# Antibody Fv variants against Paenibacillus thioredoxin

The target was thioredoxin from Paenibacillus.

Target sequence: MAIQHATDQNFNQLVQGNGVTVVNFWASWCGPCRMYAPILEAFANEAEGKVSVIKVNVDENPVTSAQYSIMSIPSTLIFQNSTLKYKETGILPARTLRTLVTGEAE

Starting Fv, numbered sequentially along each chain: VH: QVQLVQSGAEVKKPGASVKVSCKASGYTNDYQYMHWVRQAPGQGLEWMGRIFPGDGDTKYAPRLQDRVTMTRDTSTSTVYMELSSLRSEDTAVYYCARYRTVYFYGMAVWGQGTTVTVSS VL: DVVMTQSPLSLPVTLGQPASISCKSSQSLLSRIPGNALNWFQQRPGQSPRRLIYKASDRASGVPDRFSGSGSGTDFTLKISRVEAEDVGVYYCMQSLQLPYTFGQGTRLEIK

Folding the sequences together gives this model.
Amino acid sequence: MAIQHATDQNFNQLVQGNGVTVVNFWASWCGPCRMYAPILEAFANEAEGKVSVIKVNVDENPVTSAQYSIMSIPSTLIFQNSTLKYKETGILPARTLRTLVTGEAE
Amino acid sequence: QVQLVQSGAEVKKPGASVKVSCKASGYTNDYQYMHWVRQAPGQGLEWMGRIFPGDGDTKYAPRLQDRVTMTRDTSTSTVYMELSSLRSEDTAVYYCARYRTVYFYGMAVWGQGTTVTVSS
Amino acid sequence: DVVMTQSPLSLPVTLGQPASISCKSSQSLLSRIPGNALNWFQQRPGQSPRRLIYKASDRASGVPDRFSGSGSGTDFTLKISRVEAEDVGVYYCMQSLQLPYTFGQGTRLEIK
């Protein structure tokens, strides 16, 4: 419910529409991705019903990963009204996620 | 469309407190802060602080930190600003406002303002 | 706190002519995310402020294209290409890079 898992087939549908969507590219072999997952889960729960949070496994979804030139993981992309606004590499603290989504100073 | 409606004008004596409300309509799917800004007669704008209605997180301007408290009631989509130990220099119009930046489409919304007069 | 300085503080303008307002910050407002944290507001007589510009140069929804913002870092400009009667009011810049958010002193635009 809080976090949806996208595929190459439904990714474009999941990022369409009005509002903000946060997308995380990850893989099971990625140690830092394991550290980032609880941060993303807490954010998704806090923002439930207000901000969409989507995960994309890069091993299972090479088309989407190539489309956004994902060169390292974890990566976070933020869409506003179906348009990619930001792409960040690495683990983002919860405060940084709120800053990116709201545009407000910390 | 989002609208911000504030409580009515207040007249207070020095040393009292005032609590101003700001109710949002159409405000059900928005992940953003509510700000309070005041304007003394004939003066510019002063940022007082902000609250995140989702979790109640607050930040206050250092000049006012010991006298201002912001709270929210999520069931009524209302935020409150309380200013204590009032002085004559607190006479101002008090606004609530929501600012948008690059992530949220389009909206910067201000309440209509609440006049607070502090006089003996 | 970041100090925001506007000039001029009083700006009489003939209808149909351009107007330009300067805003300078005591430190750079440029960051990688979200860029220049500089906003412009208009306050018409007797009204609440209205946002005109964010990110130094992006017009808010519903703002006429005769308003434009420019600048980066510490030096910013709001321009009105052709002043109309409804543009009378006070204009404020505001930095949103760090708390507390701070405003310039205001520029009063009047028709002469």

All structures were computer models, and the effects on binding were predicted from them rather than measured.

## 1. Heavy Y33E

Heavy Y33, in CDR-H1, rested against target R98, T102 and E104. Computationally, the binder carrying Y33E bound far less favorably than the running best, then the starting design. The variant had no reliable bound arrangement. Glutamate probably gave up the ring's packing while bringing a negative charge close to target E104.

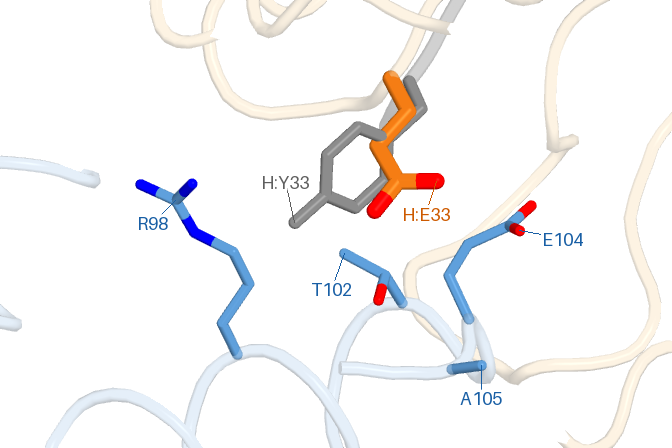
Heavy Y33E laid onto the starting pose by target R98, T102, E104 and A105, with the old side chain gray, the new one orange and target residues blue. These views use one predicted model apiece and draw its polar contacts as dashes; the text goes by what most predictions agree on, which may be fewer bonds.

## 2. Heavy D30Q

Heavy D30, also in CDR-H1, only grazed target K50. For this binder, D30Q was predicted to hinder binding severely. The variant could not be placed with confidence, and so slight an original contact did not explain the size of the loss. The aspartate may have attracted the lysine from a distance or helped shape the loop.

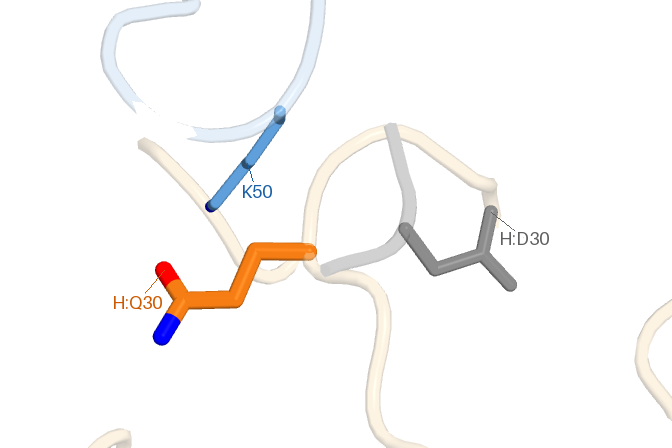
Heavy D30Q laid onto the starting pose beside target K50.

## 3. Heavy Y99D and light L97F

Heavy Y99 in CDR-H3 brushed target E104, and light L97 in CDR-L3 just reached target A105. As far as predicted binding went, Y99D with L97F was highly detrimental. No dependable complex emerged. Aspartate may have repelled target E104, or phenylalanine may have crowded its neighbors, but neither edit was tried alone.

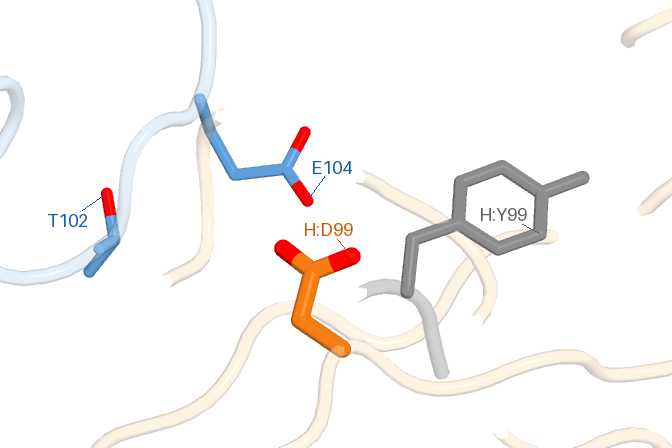
Heavy Y99D overlaid on the starting pose near target T102 and E104.

## 4. Heavy Q32D and heavy F104Y

Heavy Q32 in CDR-H1 lay against target T102 and E104 and hydrogen-bonded to the T102 backbone. Heavy F104 in CDR-H3 used its own backbone to hydrogen-bond to target Q80. Computationally, the binder carrying Q32D and F104Y bound much less well than the running best. Its placement was uncertain. An acid beside target E104 was a plausible liability, though the tyrosine could also have contributed.

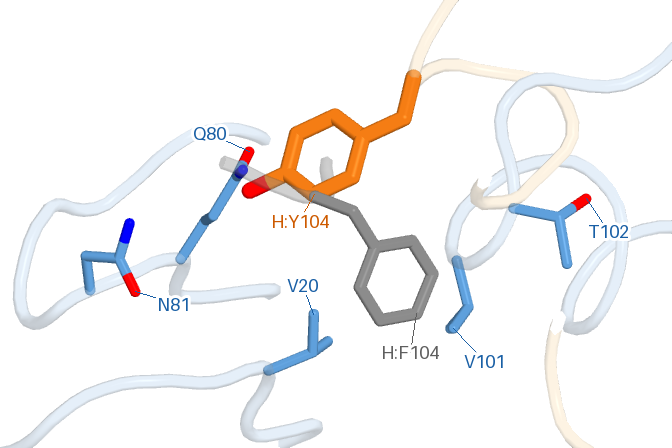
Heavy F104Y overlaid on the starting pose with target V20, Q80, N81, V101 and T102.

## 5. Heavy F104I

This edit changed only heavy F104, whose link to target Q80 ran through its backbone. F104I was predicted to hinder binding greatly. There was no trustworthy model of the new contacts. Isoleucine has the same backbone groups, so the effect was perhaps indirect, with the branched side chain altering the shape of CDR-H3.

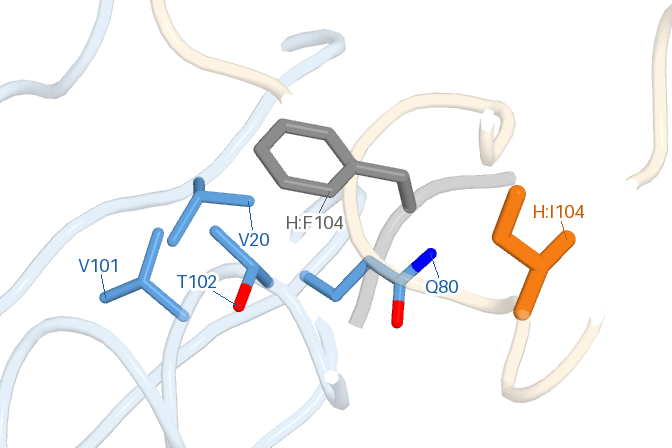
Heavy F104I laid onto the starting pose with target V20, Q80, V101 and T102.

## 6. Heavy Y33L

Leucine replaced the heavy Y33 ring that leaned on target R98, T102 and E104. In terms of modelled binding, Y33L was strongly detrimental. The variant found no well-defined position on the target. Since leucine is uncharged, repulsion could not be the only way to fail here, and a greasy side chain alone was apparently insufficient.

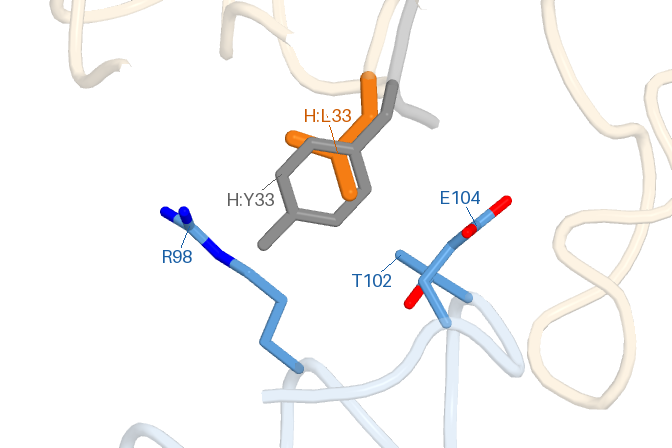
Heavy Y33L superimposed on the starting pose by target R98, T102 and E104.

## 7. Heavy Q32P and heavy D55K

Heavy Q32 hydrogen-bonded to the target T102 backbone, while heavy D55 in CDR-H2 formed a salt bridge with target R98 despite lying near the like-charged target E46. Computationally, the binder carrying Q32P and D55K compared very unfavorably with the running best. Its interface remained unresolved. Lysine presumably turned attraction to target R98 into repulsion, and proline may have distorted CDR-H1, but their effects could not be separated.

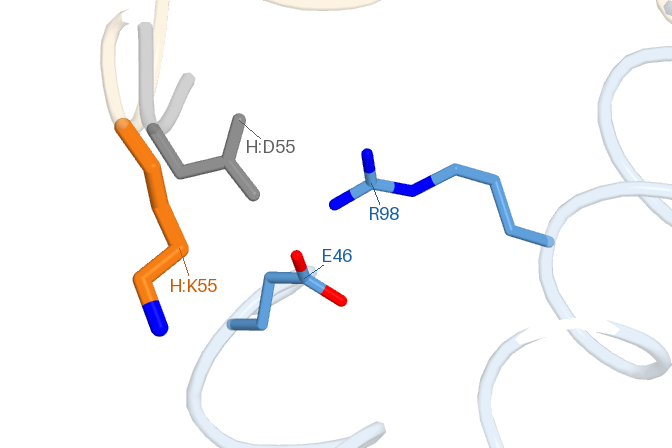
Heavy D55K superimposed on the starting pose near target E46 and R98.

## 8. Heavy Q32Y and heavy Y103L

Heavy Q32 touched target T102 and E104, and heavy Y103 in CDR-H3 sat against the helical target residues L100 and V101. For this binder, Q32Y with Y103L was predicted to hinder binding sharply. No convincing bound geometry was obtained. Extra bulk at heavy 32 or lost aromatic packing at heavy 103 could have been responsible.

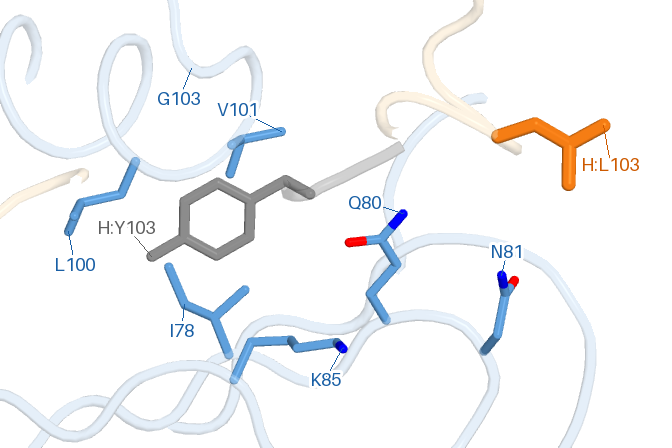
Heavy Y103L laid onto the starting pose among target residues including Q80, N81, L100 and V101.

## 9. Heavy Y33F

This edit removed only the hydroxyl from heavy Y33, the neighbor of target R98, T102 and E104. As far as predicted binding went, Y33F was very detrimental. The complex could not be modelled reliably. With glutamate, leucine and phenylalanine all faring badly, the whole tyrosine seemed necessary, although its contacts included no hydrogen bond to the target that would explain why.

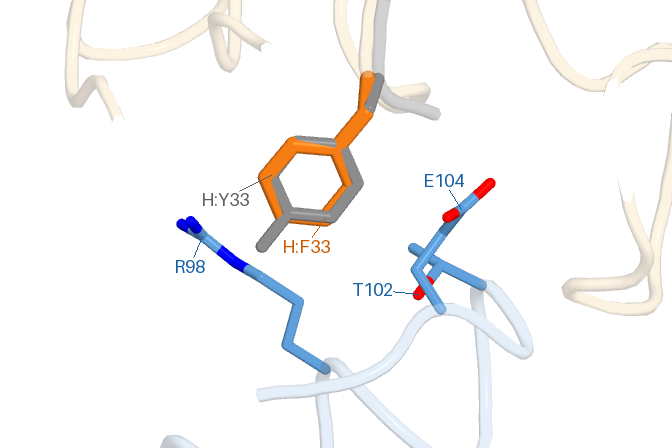
Heavy Y33F overlaid on the starting pose by target R98, T102 and E104.

## 10. Heavy Q32H

Histidine replaced heavy Q32, which met target E104 and hydrogen-bonded to the target T102 backbone. Computationally, the binder carrying Q32H bound less favorably than the running best, still the starting design. Its new contacts were uncertain. The rigid ring may have fitted this spot less easily than flexible glutamine.

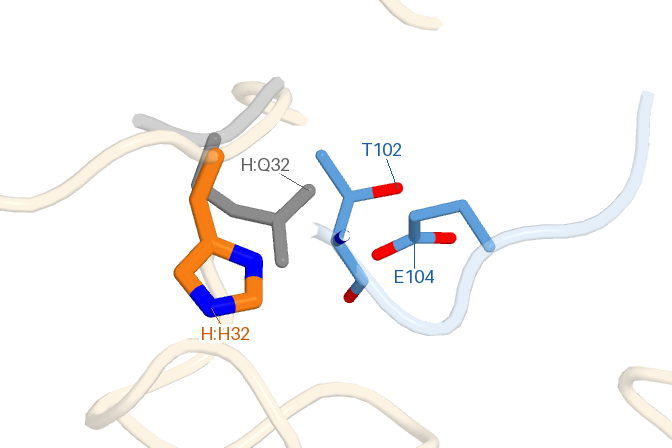
Heavy Q32H beside target T102 and E104.

## 11. Heavy Q32S and heavy F104D

These edits shortened heavy Q32, next to target T102 and E104, and put an acid in place of heavy F104, whose backbone bonded to target Q80. Together, Q32S and F104D were predicted to help binding, and this variant became the running best.

Heavy S32 made no persistent target contact, and heavy D104 only skimmed target Q80. Elsewhere, light L99 settled against target A105, while heavy N29 lost its hydrogen bond to the target K50 backbone. These contacts did not readily explain the gain, and neither edit could take sole credit. Smaller polar side chains may have let the loops sit more comfortably.

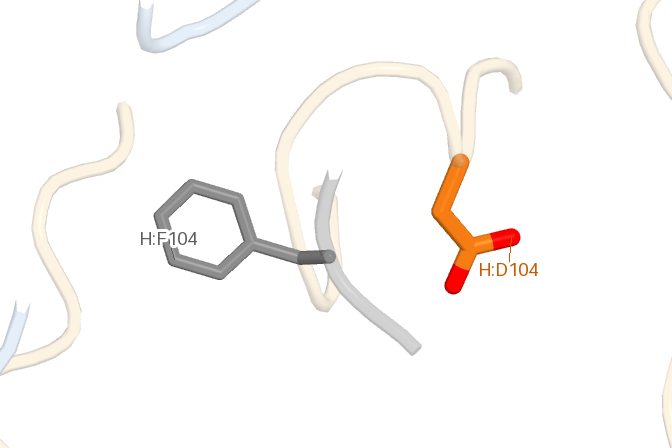
Heavy F104D, with the previous binder laid onto the new pose and no target residue close enough to draw.

## 12. Heavy Y99L

In the new running best, heavy Y99 still made only glancing contact with target E104. For modelled binding, Y99L was beneficial, and it was carried forward with heavy Q32S and F104D.

Leucine likewise just reached target E104, but the surrounding interface shifted. Heavy N29 gained a hydrogen bond to the target G49 backbone, and heavy Y105 met target G19. The salt bridge from heavy R50 to target E104 disappeared, as did the backbone bond from heavy V102 to target Q80 and the contact of light L99 with target A105. A smaller, uncharged residue probably acted through the packing of CDR-H3.

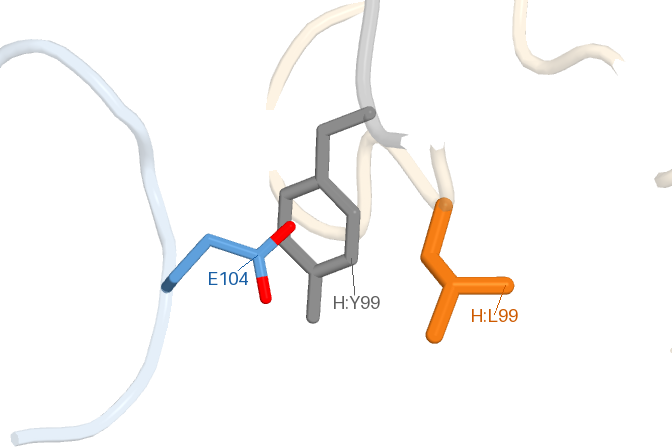
Heavy Y99L near target E104, with the previous binder laid onto the new pose.

## 13. Heavy R50E

Heavy R50 in CDR-H2 hydrogen-bonded to the backbone of target A105. Computationally, the binder carrying R50E bound far worse than the running best. It had no clear binding mode. The glutamate side chain could not donate that bond and was probably repelled by target E104 and E106.

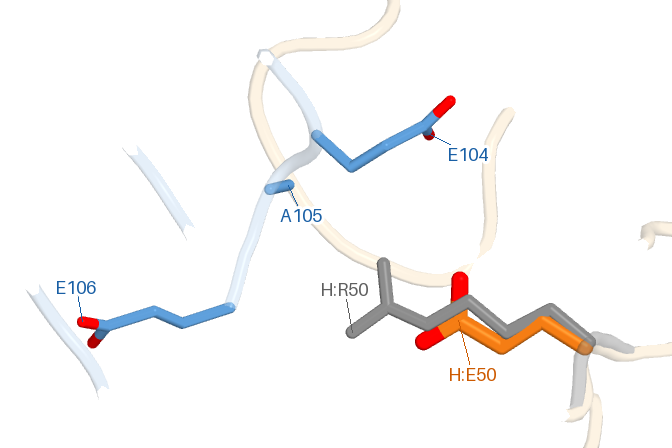
Heavy R50E laid onto the earlier pose by target E104, A105 and E106.

## 14. Heavy L99R

Arginine replaced heavy L99, which lay just within reach of target E104. For this binder, L99R was predicted to hinder binding greatly.

Instead of pairing with target E104, the arginine hydrogen-bonded to the target V101 backbone and pressed against target T102. Heavy Y103 and Y105 picked up target N18 and G103, respectively, but heavy T101 and V102 lost their hold on target G103, and heavy N29 lost its bond to target G49. The long, charged side chain seemingly won its contacts by displacing more useful ones.

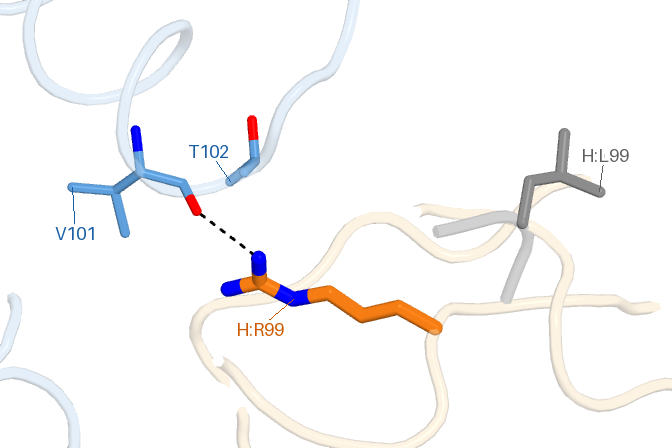
Heavy L99R by target V101 and T102, with the previous binder laid onto the new pose.

## 15. Heavy D104I

Heavy D104 had only a marginal contact with target Q80. As far as computed binding went, D104I was detrimental. Isoleucine made no lasting target contact, and heavy N29, Y103 and Y105 lost their respective contacts with target G49, K85 and G19. Having trailed both phenylalanine and aspartate here, isoleucine probably suited the loop poorly because it branches so near the backbone.

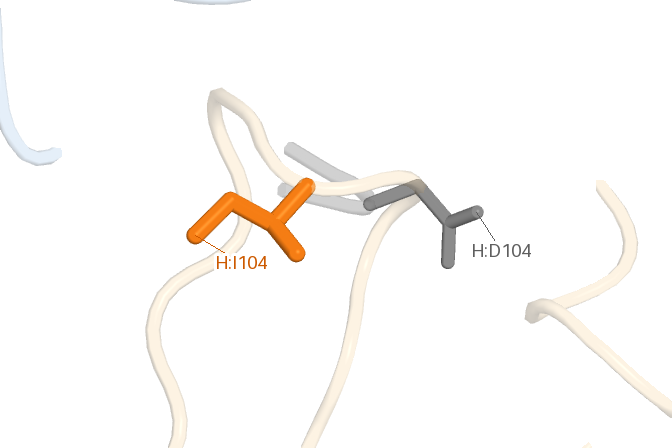
Heavy D104I, with the previous binder overlaid on the new pose and no target residue near enough to show.

## 16. Heavy D57S

Heavy D57 in CDR-H2 had begun in a salt bridge with target R98 but only grazed it in the running best. Computationally, the binder carrying D57S bound less favorably than the running best.

Serine had no consistent target partner. Heavy R50 gained contact with target E106, and heavy V102 formed a backbone-to-backbone hydrogen bond with target G103. However, light Y101 lost its hydrogen bonds to target E104 and A105, and heavy Y103 left target T102. Even loose attraction to target R98 may have helped orient the Fv.

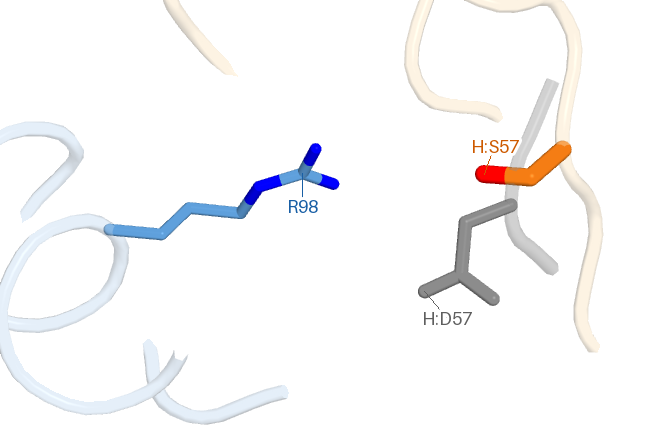
Heavy D57S near target R98.

## 17. Light P34R

Light P34, in CDR-L1, had no regular contact with the target. P34R was predicted to help binding, and this variant became the running best.

The arginine lay against target G103 and A105. Heavy R100 gained contact with target E104, while heavy Y103 met target G19 and hydrogen-bonded through its backbone to target N81. In exchange, heavy N29 released target G49, and heavy T101 and V102 released target G103. Arginine's reach and charge probably suited the target's acidic tail, although it formed no salt bridge. Removing proline may also have relaxed the loop.

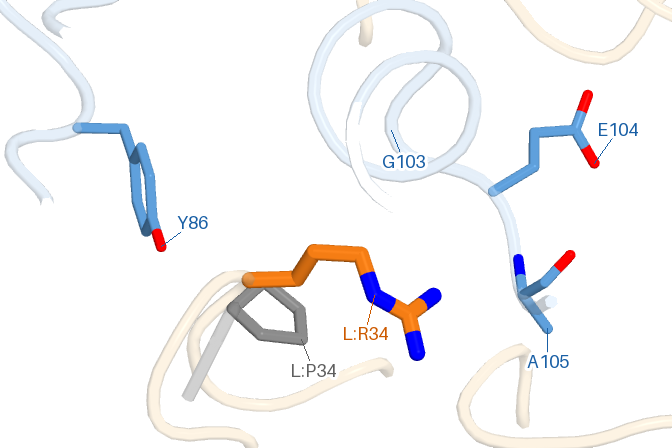
Light P34R with target Y86, G103, E104 and A105.

## The final design and what the predictions favored

Variant 17 was the overall best, carrying heavy Q32S, Y99L and F104D with light P34R. It was predicted to bind far better than the starting design, and confidence in its modelled interface was moderate.

Final sequence: VH: QVQLVQSGAEVKKPGASVKVSCKASGYTNDYSYMHWVRQAPGQGLEWMGRIFPGDGDTKYAPRLQDRVTMTRDTSTSTVYMELSSLRSEDTAVYYCARLRTVYDYGMAVWGQGTTVTVSS VL: DVVMTQSPLSLPVTLGQPASISCKSSQSLLSRIRGNALNWFQQRPGQSPRRLIYKASDRASGVPDRFSGSGSGTDFTLKISRVEAEDVGVYYCMQSLQLPYTFGQGTRLEIK

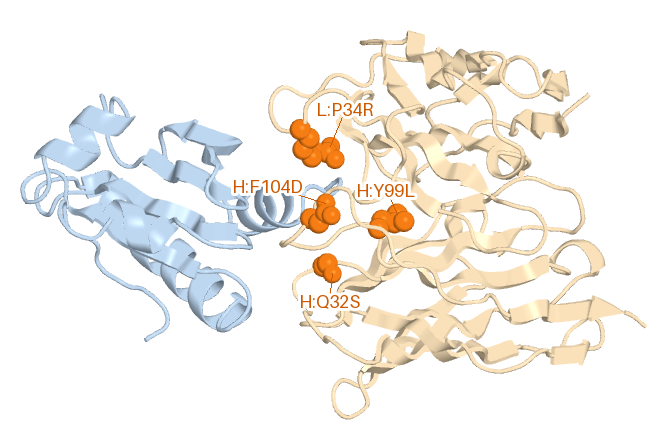
The whole final complex, with the target pale blue, the binder pale orange and side chains that differ from the start as orange spheres.

The predictions favored aromatic side chains against the target's helices. Heavy Y31, never edited, nestled among target F43, A47, V51, V101 and their neighbors and hydrogen-bonded to target E46. Heavy F52 lay against target R98, and heavy Y33 tolerated none of the replacements tried. Alongside them, heavy V102, Y103 and Y105 engaged the patch around target V20, Q80 and N81, while light R32 paired with target E88 and light I33 covered target Y86 and L100.

They also favored matching charge locally. Acids at heavy 55 and 57 suited target R98. The target's acidic tail, G103 to E106, suited hydrogen-bond donors and positive charge, supplied by heavy H35, R50 and R100 and light R34 and Y101.

Positions with little direct contact mattered too, and the preferred combination was serine at heavy 32, leucine at heavy 99 and aspartate at heavy 30 and 104. The predictions argued against new acids facing the tail, histidine at heavy 32, isoleucine at heavy 104 and arginine at heavy 99, even with target E104 nearby.